The target was a histidine kinase/HSP90-like ATPase domain-containing protein from Candidatus Gallimonas.

Target sequence: MNALIDLKIPLESDLMTTVRLLTGGVCSLVGLGLEESEDCKVCVTESLLLLKHGGCRAAHLTFVREGGVRVTIEGEEAGGEALSSMEEEISVALLEALVQDLTMQKTDAGVSRICFALPCR

Starting nanobody: EVQLVESGGGLVQPGGSLRLSCAASGFTSRLYIMAWFRQAPGKEREGVSGILSGNGKSYYADSVKGRFTISSDNAKNTVYLQMNSLRPEDTAVYYCARSDVKHSEAVLAGGMDYWGKGTLVTVSS

Co-folded model of the target and the binder:
């Protein structure tokens, strides 16, 4: 495994800006353009919120260089039940529209893992 | 000055149809979500349908799938909600909402950045 960044964070609202900035830095490092970098930031943020909505208290993020960037986001410390909602469906649709190779895993508690890629263009 | 203006609400009999419109003005973002929410008396506001700019992908709450259709007219900056086979439980104030996706607010957990004032739909005999 050839990760550029590997980190674990608590899923707290005051860390969303920090993660967004870190994501921007990774996108710059791998050479993504402005539009793809903004898409990546949005998708990371939406993924973290999906995990938080599903009851996870922490997330493990991995960024891998792969002709662009591959992002894996795994929920940890699950403690609650998640209910499906139209807002979740919109967030999933946004991910599907913006990134490639989107995969998502669910448990009985909700979404537990999200993986996607953004190519350099 | 940004603005969302809903129209098309009213009183309709069960089984009837209405078409809601949401006119957007003053927005500049190219990547956005337009969505309809509704709130019945004494209940929480709930999502009804949404549409993503660009590719036009749309989403529906399970309770309205097959009966409601969201669409957009980009030339008029207007989004529509066609509501067919209406039932008394569809009675609510319907709100148009918008998220300018690449700004700071996330869509989930009430991440809509802008809201209209709402239009009342009453389904009753």
């Amino acid at each position: 495994m050839n990760a550029l960044i590997d980190l674990k964070i608590p899923l707290e609202s005051d860390l969303m800006t920090t993660v967004r900035l870190l994501t921007g830095g990774v996108c710059s490092l791998v050479g993504l353009g402005l539009e793809e970098s903004e898409d990546c930031k949005v998708c990371v943020t939406e993924s973290l919120l999906l995990l938080k909505h599903g009851g996870c208290r922490a997330a493990h993020l991995t960024f891998v260089r792969e002709g662009g960037v591959r992002v894996t986001i795994e929920g940890e410390e699950a403690g609650g039940e998640a209910l499906s909602s139209m807002e979740e469906e919109i967030s999933v649709a946004l991910l599907e529209a913006l990134v490639q190779d989107l995969t998502m895993q669910k448990t009985d508690a909700g979404v537990s893992r999200i993986c996607f890629a953004l190519p350099c263009r | 000055e940004v603005q969302l203006v809903e129209s098309g609400g009213g009183l309709v009999q069960p089984g009837g149809s209405l078409r809601l419109s949401c006119a957007a003005s003053g927005f500049t973002s190219r990547l956005y979500i337009m969505a309809w929410f509704r709130q019945a008396p004494g209940k929480e506001r709930e999502g009804v349908s949404g549409i993503l700019s660009g590719n036009g992908k749309s989403y529906y709450a399970d309770s309205v799938k097959g009966r409601f259709t969201i669409s957009s007219d980009n030339a008029k900056n207007t989004v529509y909600l066609q509501m067919n086979s209406l039932r008394p439980e569809d009675t609510a104030v319907y709100y148009c909402a918008r998220s300018d996706v690449k700004h700071s607010e996330a869509v989930l957990a009430g991440g809509m950045d802008y809201w209209g004032k709402g239009t009342l739909v009453t389904v009753s005999s």

All structures and binding outcomes here were computed, and none was measured.

The first variant combined L52->E, K57->V and V101->I. In the binder's CDR2, L52 had rested on target L94, while K57 lay against target A93 and formed a salt bridge with E96. V101, in CDR3, had touched target V42 and L94. With these replacements made, predicted recognition of the target deteriorated, and the starting design remained the parent sequence. The variant could not be placed reliably on the target. Putting a carboxylate against a leucine and removing a salt bridge were both plausible costs, but no single replacement could be blamed.

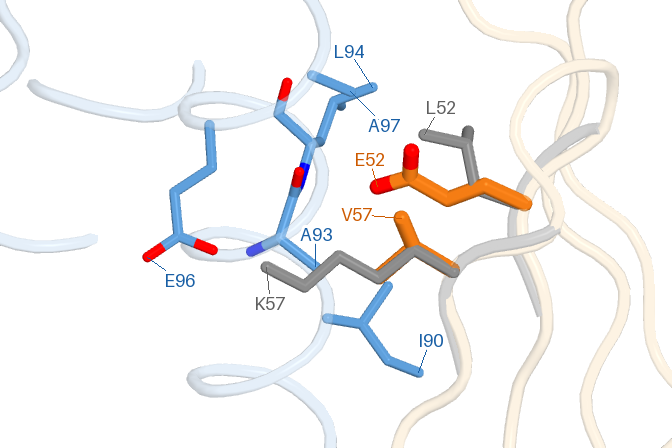
Binder L52->E and K57->V, laid onto the earlier pose near target I90, A93, L94, E96 and A97, with old side chains gray, new ones orange and target residues blue. The close-ups each come from a single predicted structure, whose polar contacts are dashed; the text goes by what most predictions agree on, which may be fewer bonds.

N55->D changed a CDR2 residue that sat against target A97. With aspartate swapped in, the nanobody was predicted to bind much like the parent sequence, which was kept. D55 made no lasting contact with the target, suggesting that the touch on A97 was worth little in this pose.

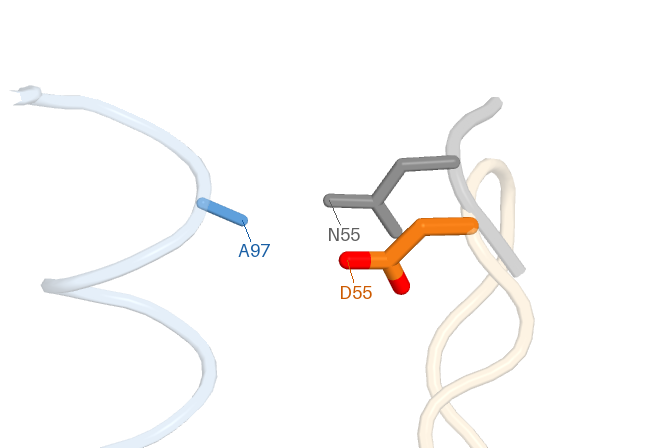
Binder N55->D beside target A97.

Next came K102->L in CDR3, where the lysine had lain against target E38 and V42 and paired with D39. The predicted call was enhanced binding, and this variant became the parent sequence. The pose shifted, with L102 settling on target L94 and L98. Binder Y60 gained a backbone hydrogen bond to target E89, binder D62 a hydrogen bond to target S85, and binder K65 a salt bridge to target E89. In exchange, binder V107 lost its backbone hydrogen bond to target E46, and binder L108 left target L49 and E87. Leucine probably suited the nonpolar helix face, although the benefit may have come from the whole rearrangement.

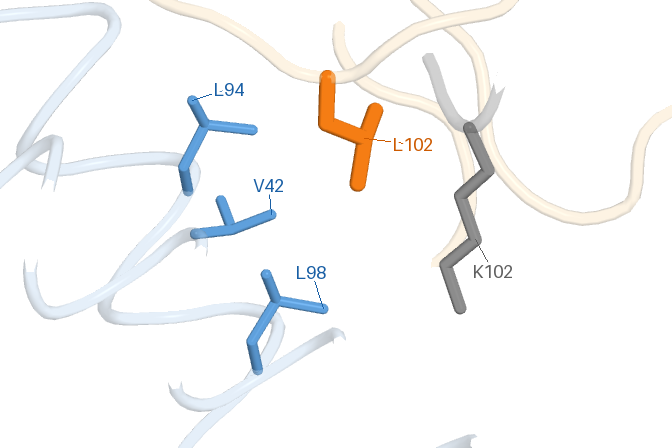
Binder K102->L, with the old binder laid onto the new pose, near target V42, L94 and L98.

H103->S replaced a CDR3 histidine that only grazed target E46, I90 and L94. Once it was made, modelled recognition improved, and the replacement was carried forward. S103 itself merely brushed target E46 and L94, but its neighbours changed partners. Binder S104 gained a hydrogen bond to target S91, and binder E105 reached target L49 while approaching the similarly charged E87. Binder V107 came away from target M86 and E87. The smaller side chain may have helped by letting the loop settle differently.

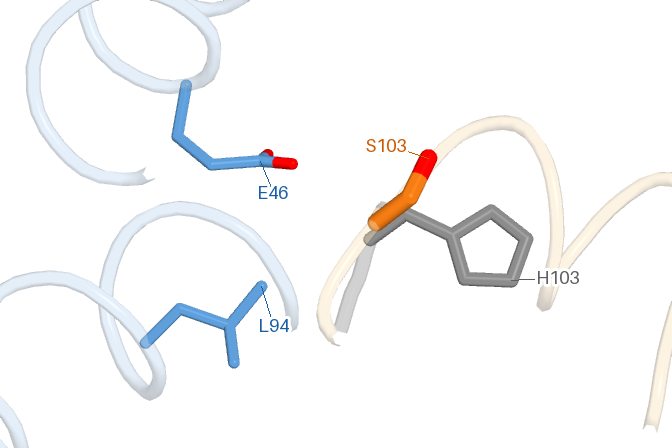
Binder H103->S near target E46 and L94.

N55->Q lengthened a CDR2 side chain that by now both touched target A97 and hydrogen-bonded to the backbone of A93. With glutamine in place, the nanobody ended up a weaker predicted binder, so N55 stayed. Q55 held no steady contact. Binder K57 gained packing against target E96, but binder R30 lost its salt bridge to target D39, and binder L31 and L52 lost contact with target L98 and A93, respectively. The extra methylene probably spoiled the hydrogen bond's geometry. That bond had been absent when aspartate was tried, which might explain the earlier tolerance.

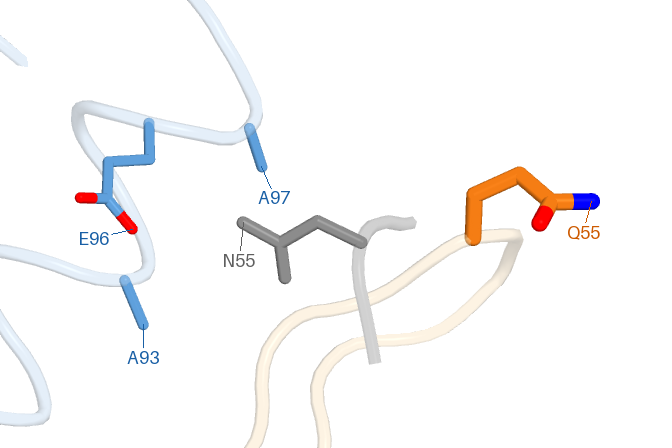
Binder N55->Q near target A93, E96 and A97.

Y59->V removed a CDR2 aromatic ring that lay across target M86, E89 and I90. The prediction was reduced binding, and the parent sequence stood. V59 still touched the same residues, and binder V107 gained contact with target I90. However, binder Y60 lost its backbone hydrogen bond to target E89, binder L108 left target M86, and binder E105 moved away from target E87. A short, branched side chain probably covered this stretch of helix less fully than the ring had.

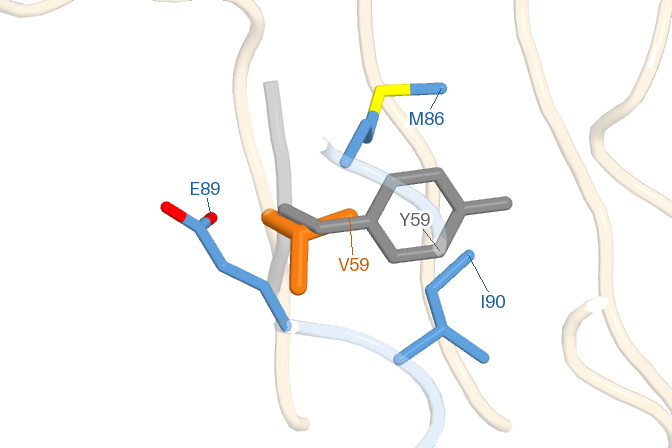
Binder Y59->V against target M86, E89 and I90.

E105->W replaced the CDR3 glutamate that leaned on target L49 and sat near the negative charge of target E87. With this change, computed recognition deteriorated sharply, and the variant was dropped. W105 found no stable partner on the target. The indole may have been too bulky to fit where glutamate had, and any relief of charge repulsion did not make up for the loss.

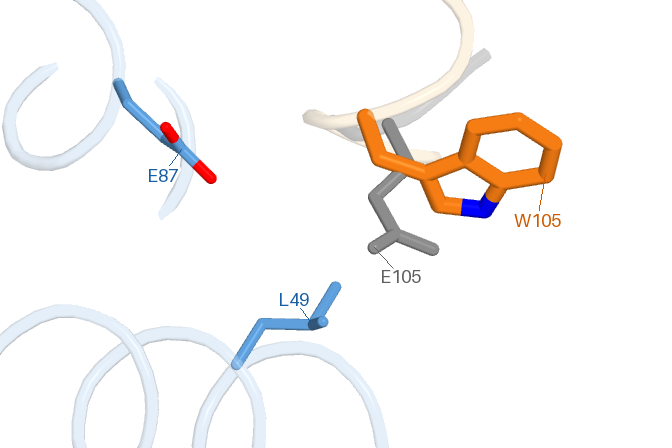
Binder E105->W near target L49 and E87.

K57->R exchanged one positive CDR2 residue for another, where lysine had touched target A93 and paired with E96. After the swap, the nanobody was expected to bind about as well as the parent sequence, so lysine stayed. Arginine reproduced both the packing and the salt bridge, which suggested that either cation could do the job.

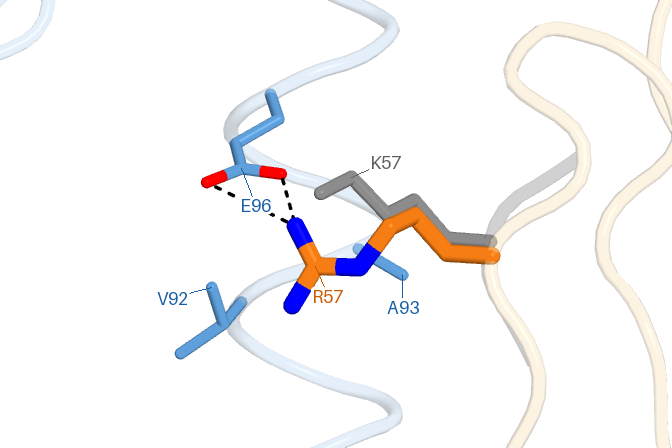
Binder K57->R near target V92, A93 and E96.

The next variant brought together L31->I, K57->R and S99->T. L31 in CDR1 had rested on target L98, K57 had its contacts with target A93 and E96, and S99 in CDR3 had no consistent target contact. The predicted call was stronger binding, and all three entered the parent sequence. I31 only skimmed target A97 and L98, R57 kept the lysine's contacts, and T99 stayed off the target. Binder V107 gained contact with target I90 as binder L108 lost it. Since K57->R alone had been neutral, the gain probably involved the other replacements or the combination, but the contacts did not show how.

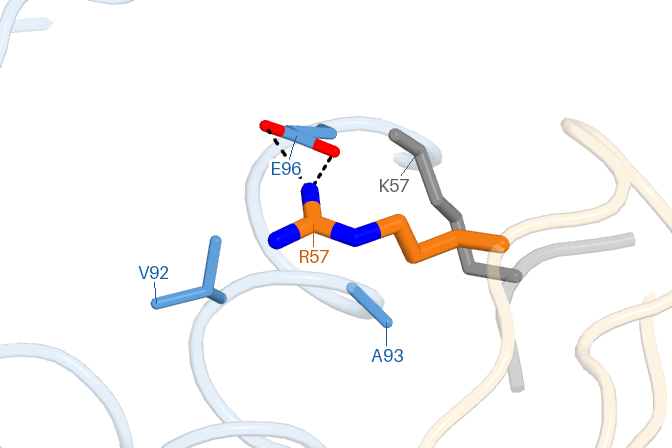
Binder K57->R in the combined variant, near target V92, A93 and E96.

L108->H put a more polar ring in place of a CDR3 leucine that touched target M86 and E87. When it was made, predicted recognition continued essentially unaltered, and leucine was retained. H108 kept only the contact with E87. Binder R57 and S104 gained packing on target E96 and S91, respectively, while binder D62 came near the like charge of target E89. These small gains and losses may have cancelled out.

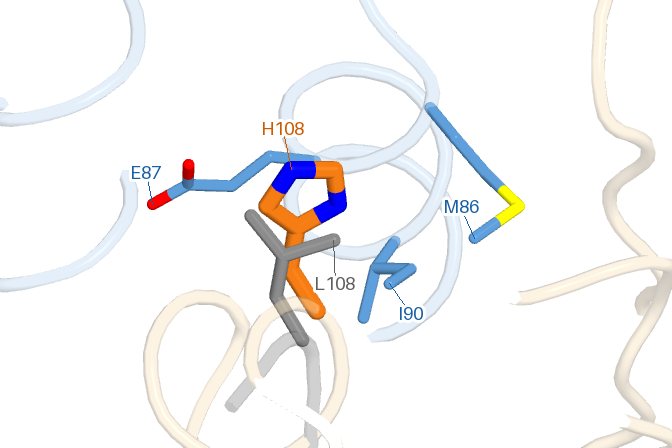
Binder L108->H near target M86, E87 and I90.

S104->G removed the side chain of a CDR3 serine that hydrogen-bonded to target E46 and S91, made a backbone hydrogen bond to E46, and touched I90. With glycine swapped in, the nanobody ended up a far weaker binder in the prediction, and the replacement was rejected. No dependable pose emerged. The serine hydroxyl had probably anchored the loop between two target helices, and glycine may also have made the loop more flexible.

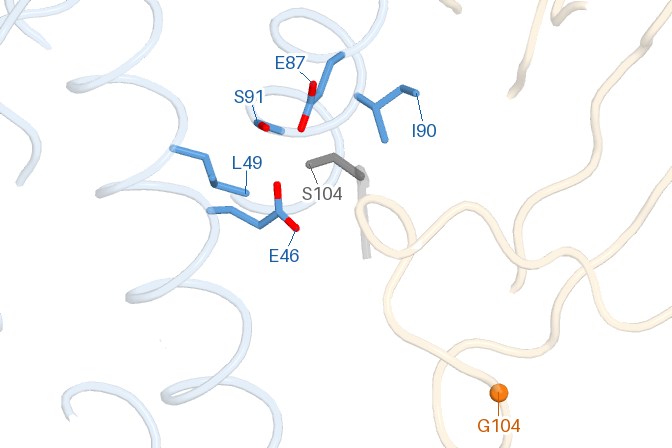
Binder S104->G, laid onto the earlier pose near target E46, L49, E87, I90 and S91.

V107->F enlarged a CDR3 residue that sat on target I90. The computed verdict was greatly reduced binding, so valine stayed. F107 lay against target M86 and E87 instead. Binder S104 gained packing on target S91, but binder Y59 lost target E89, and binder E105 moved away from target L49 and E87. The ring probably could not fit in the valine's place and disturbed nearby contacts as it found room.

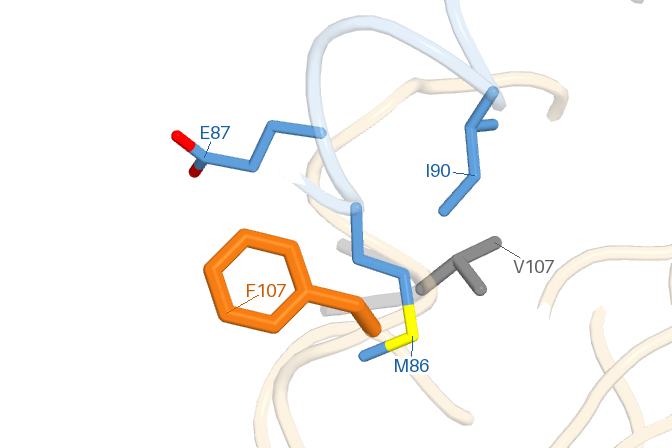
Binder V107->F near target M86, E87 and I90.

L108->V shortened the CDR3 leucine lying against target M86 and E87. With that replacement, predicted recognition improved, and the variant became the parent sequence. V108 kept contact with E87 and lost M86. Histidine had done the same without any gain, so the contacts did not explain the difference. A compact side chain may simply have suited the loop better.

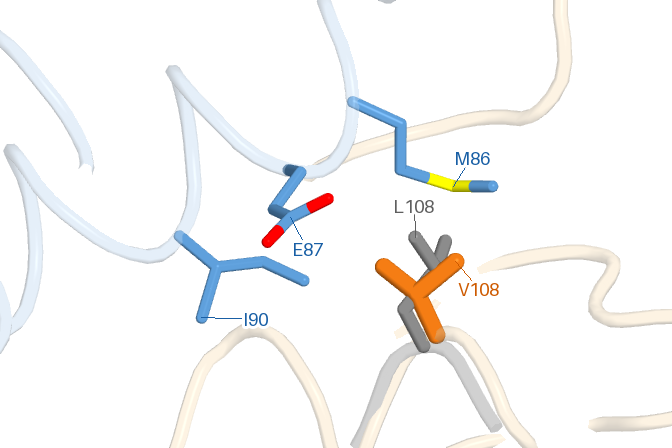
Binder L108->V near target M86, E87 and I90.

Y59->N put a small amide in place of the CDR2 tyrosine spanning target M86, E89 and I90. The swap left a weaker predicted binder and was not kept. N59 reached the same residues, just as valine had. With both a polar and a nonpolar smaller residue falling short, the likely requirement was the broad surface of the ring.

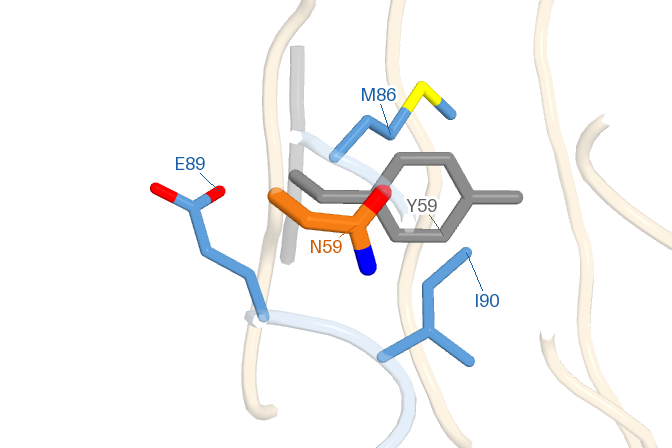
Binder Y59->N against target M86, E89 and I90.

Another variant combined R30->Y, Y59->I and S104->R. R30 in CDR1 had lain against target E35 and formed salt bridges with E35 and D39. Binder Y59 had covered target M86, E89 and I90, and binder S104 had bonded to target E46 and S91 while touching I90. The predicted call was much poorer binding, and the parent sequence was unchanged. The variant had no reliable placement on the target. Losing Y59 or S104 had each been costly before, and removing the charge of R30 may have added to that, but the effects could not be separated.

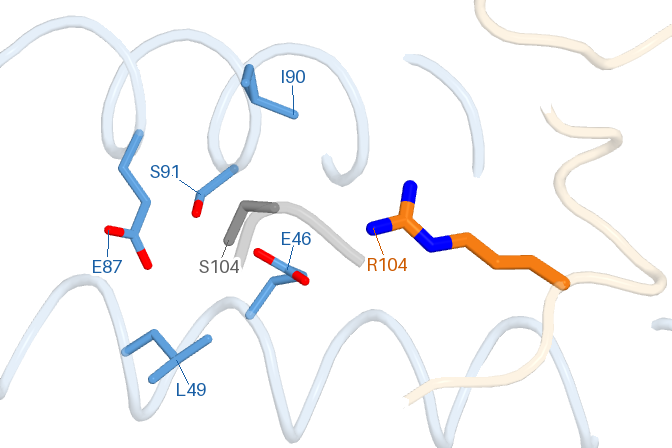
Binder S104->R, laid onto the earlier pose near target E46, L49, E87, I90 and S91.

R57->Y replaced the CDR2 arginine that touched target A93 and paired with E96. Once tyrosine was there, modelled recognition deteriorated, so arginine was retained. Y57 still met A93 but could not form the salt bridge. Together with the near equivalence of lysine and arginine, this pointed to positive charge as the useful feature.

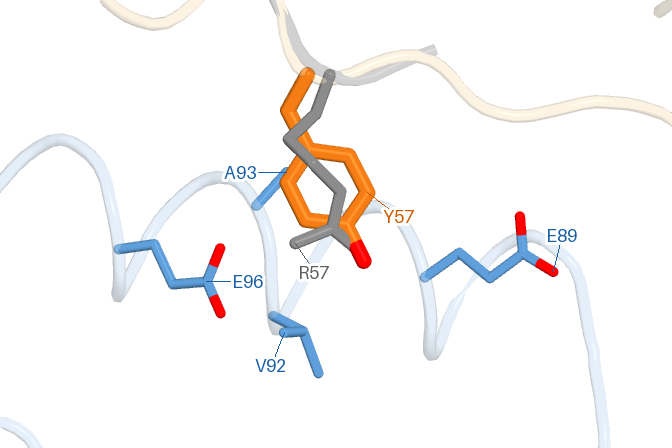
Binder R57->Y near target E89, V92, A93 and E96.

L102->D introduced a carboxylate where the CDR3 leucine nestled among target V42, L94 and L98. With aspartate swapped in, the nanobody was predicted to be a far weaker binder, and the variant was discarded. No convincing pose was found. Burying a charge among nonpolar side chains means stripping away its water without offering a partner, which was the likely problem.

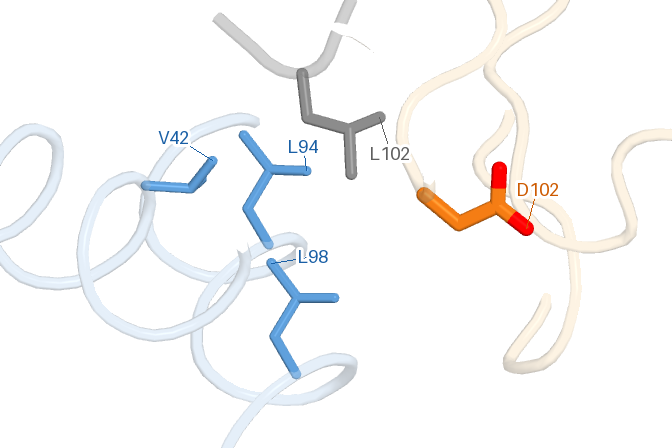
Binder L102->D, laid onto the earlier pose near target V42, L94 and L98.

L102->I exchanged that same leucine, in contact with target V42, L94 and L98, for its isomer. The prediction was a large drop in binding, and leucine stayed. I102 reached only target L94, although binder V108 gained contact with target M86. Isoleucine branches closer to the backbone, which probably kept it from spanning the patch. Shape appeared to matter here as well as hydrophobicity.

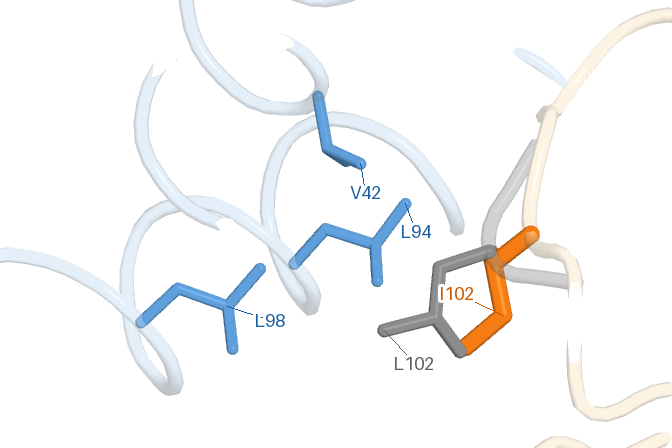
Binder L102->I near target V42, L94 and L98.

The best design overall carried L31->I, K57->R, S99->T, K102->L, H103->S and L108->V. It was predicted to bind far better than the starting nanobody, and its interface was modelled with confidence.

Final nanobody: EVQLVESGGGLVQPGGSLRLSCAASGFTSRIYIMAWFRQAPGKEREGVSGILSGNGRSYYADSVKGRFTISSDNAKNTVYLQMNSLRPEDTAVYYCARTDVLSSEAVVAGGMDYWGKGTLVTVSS

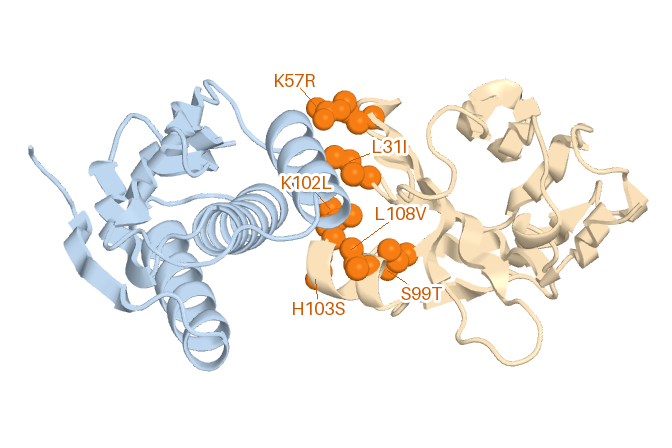
The whole final complex, with the target pale blue, the binder pale orange and the side chains that differ from the start as orange spheres.

The predictions favored a binder that covered the nonpolar face of the target helix running from M86 to L98 and met the acidic residues around it with positive charges. In CDR3, that meant leucine at 102 to span target V42, L94 and L98, serine at 104 to hydrogen-bond with target E46 and S91, and a compact valine at 107 on target I90. Glutamate at binder position 105, against target L49, was much preferred to tryptophan. Serine at 103 and valine at 108 each did better than the larger residues tried there.

In CDR2, the predictions favored tyrosine at 59 across target M86, E89 and I90, lysine or arginine at 57 opposite target E96, and asparagine at 55 to reach the backbone of target A93. The final model also placed binder L52 on target A93, L94 and A97, binder I31 on target L98, binder R30 against target E35 and D39, and framework K65 against target E89, though none of these was tested alone. The changes to avoid, by the same predictions, were a charge or a beta-branched residue at binder position 102, loss of the serine at 104, bulky aromatics at 105 or 107, a smaller residue at 59, a longer one at 55, and loss of the positive charge at 57.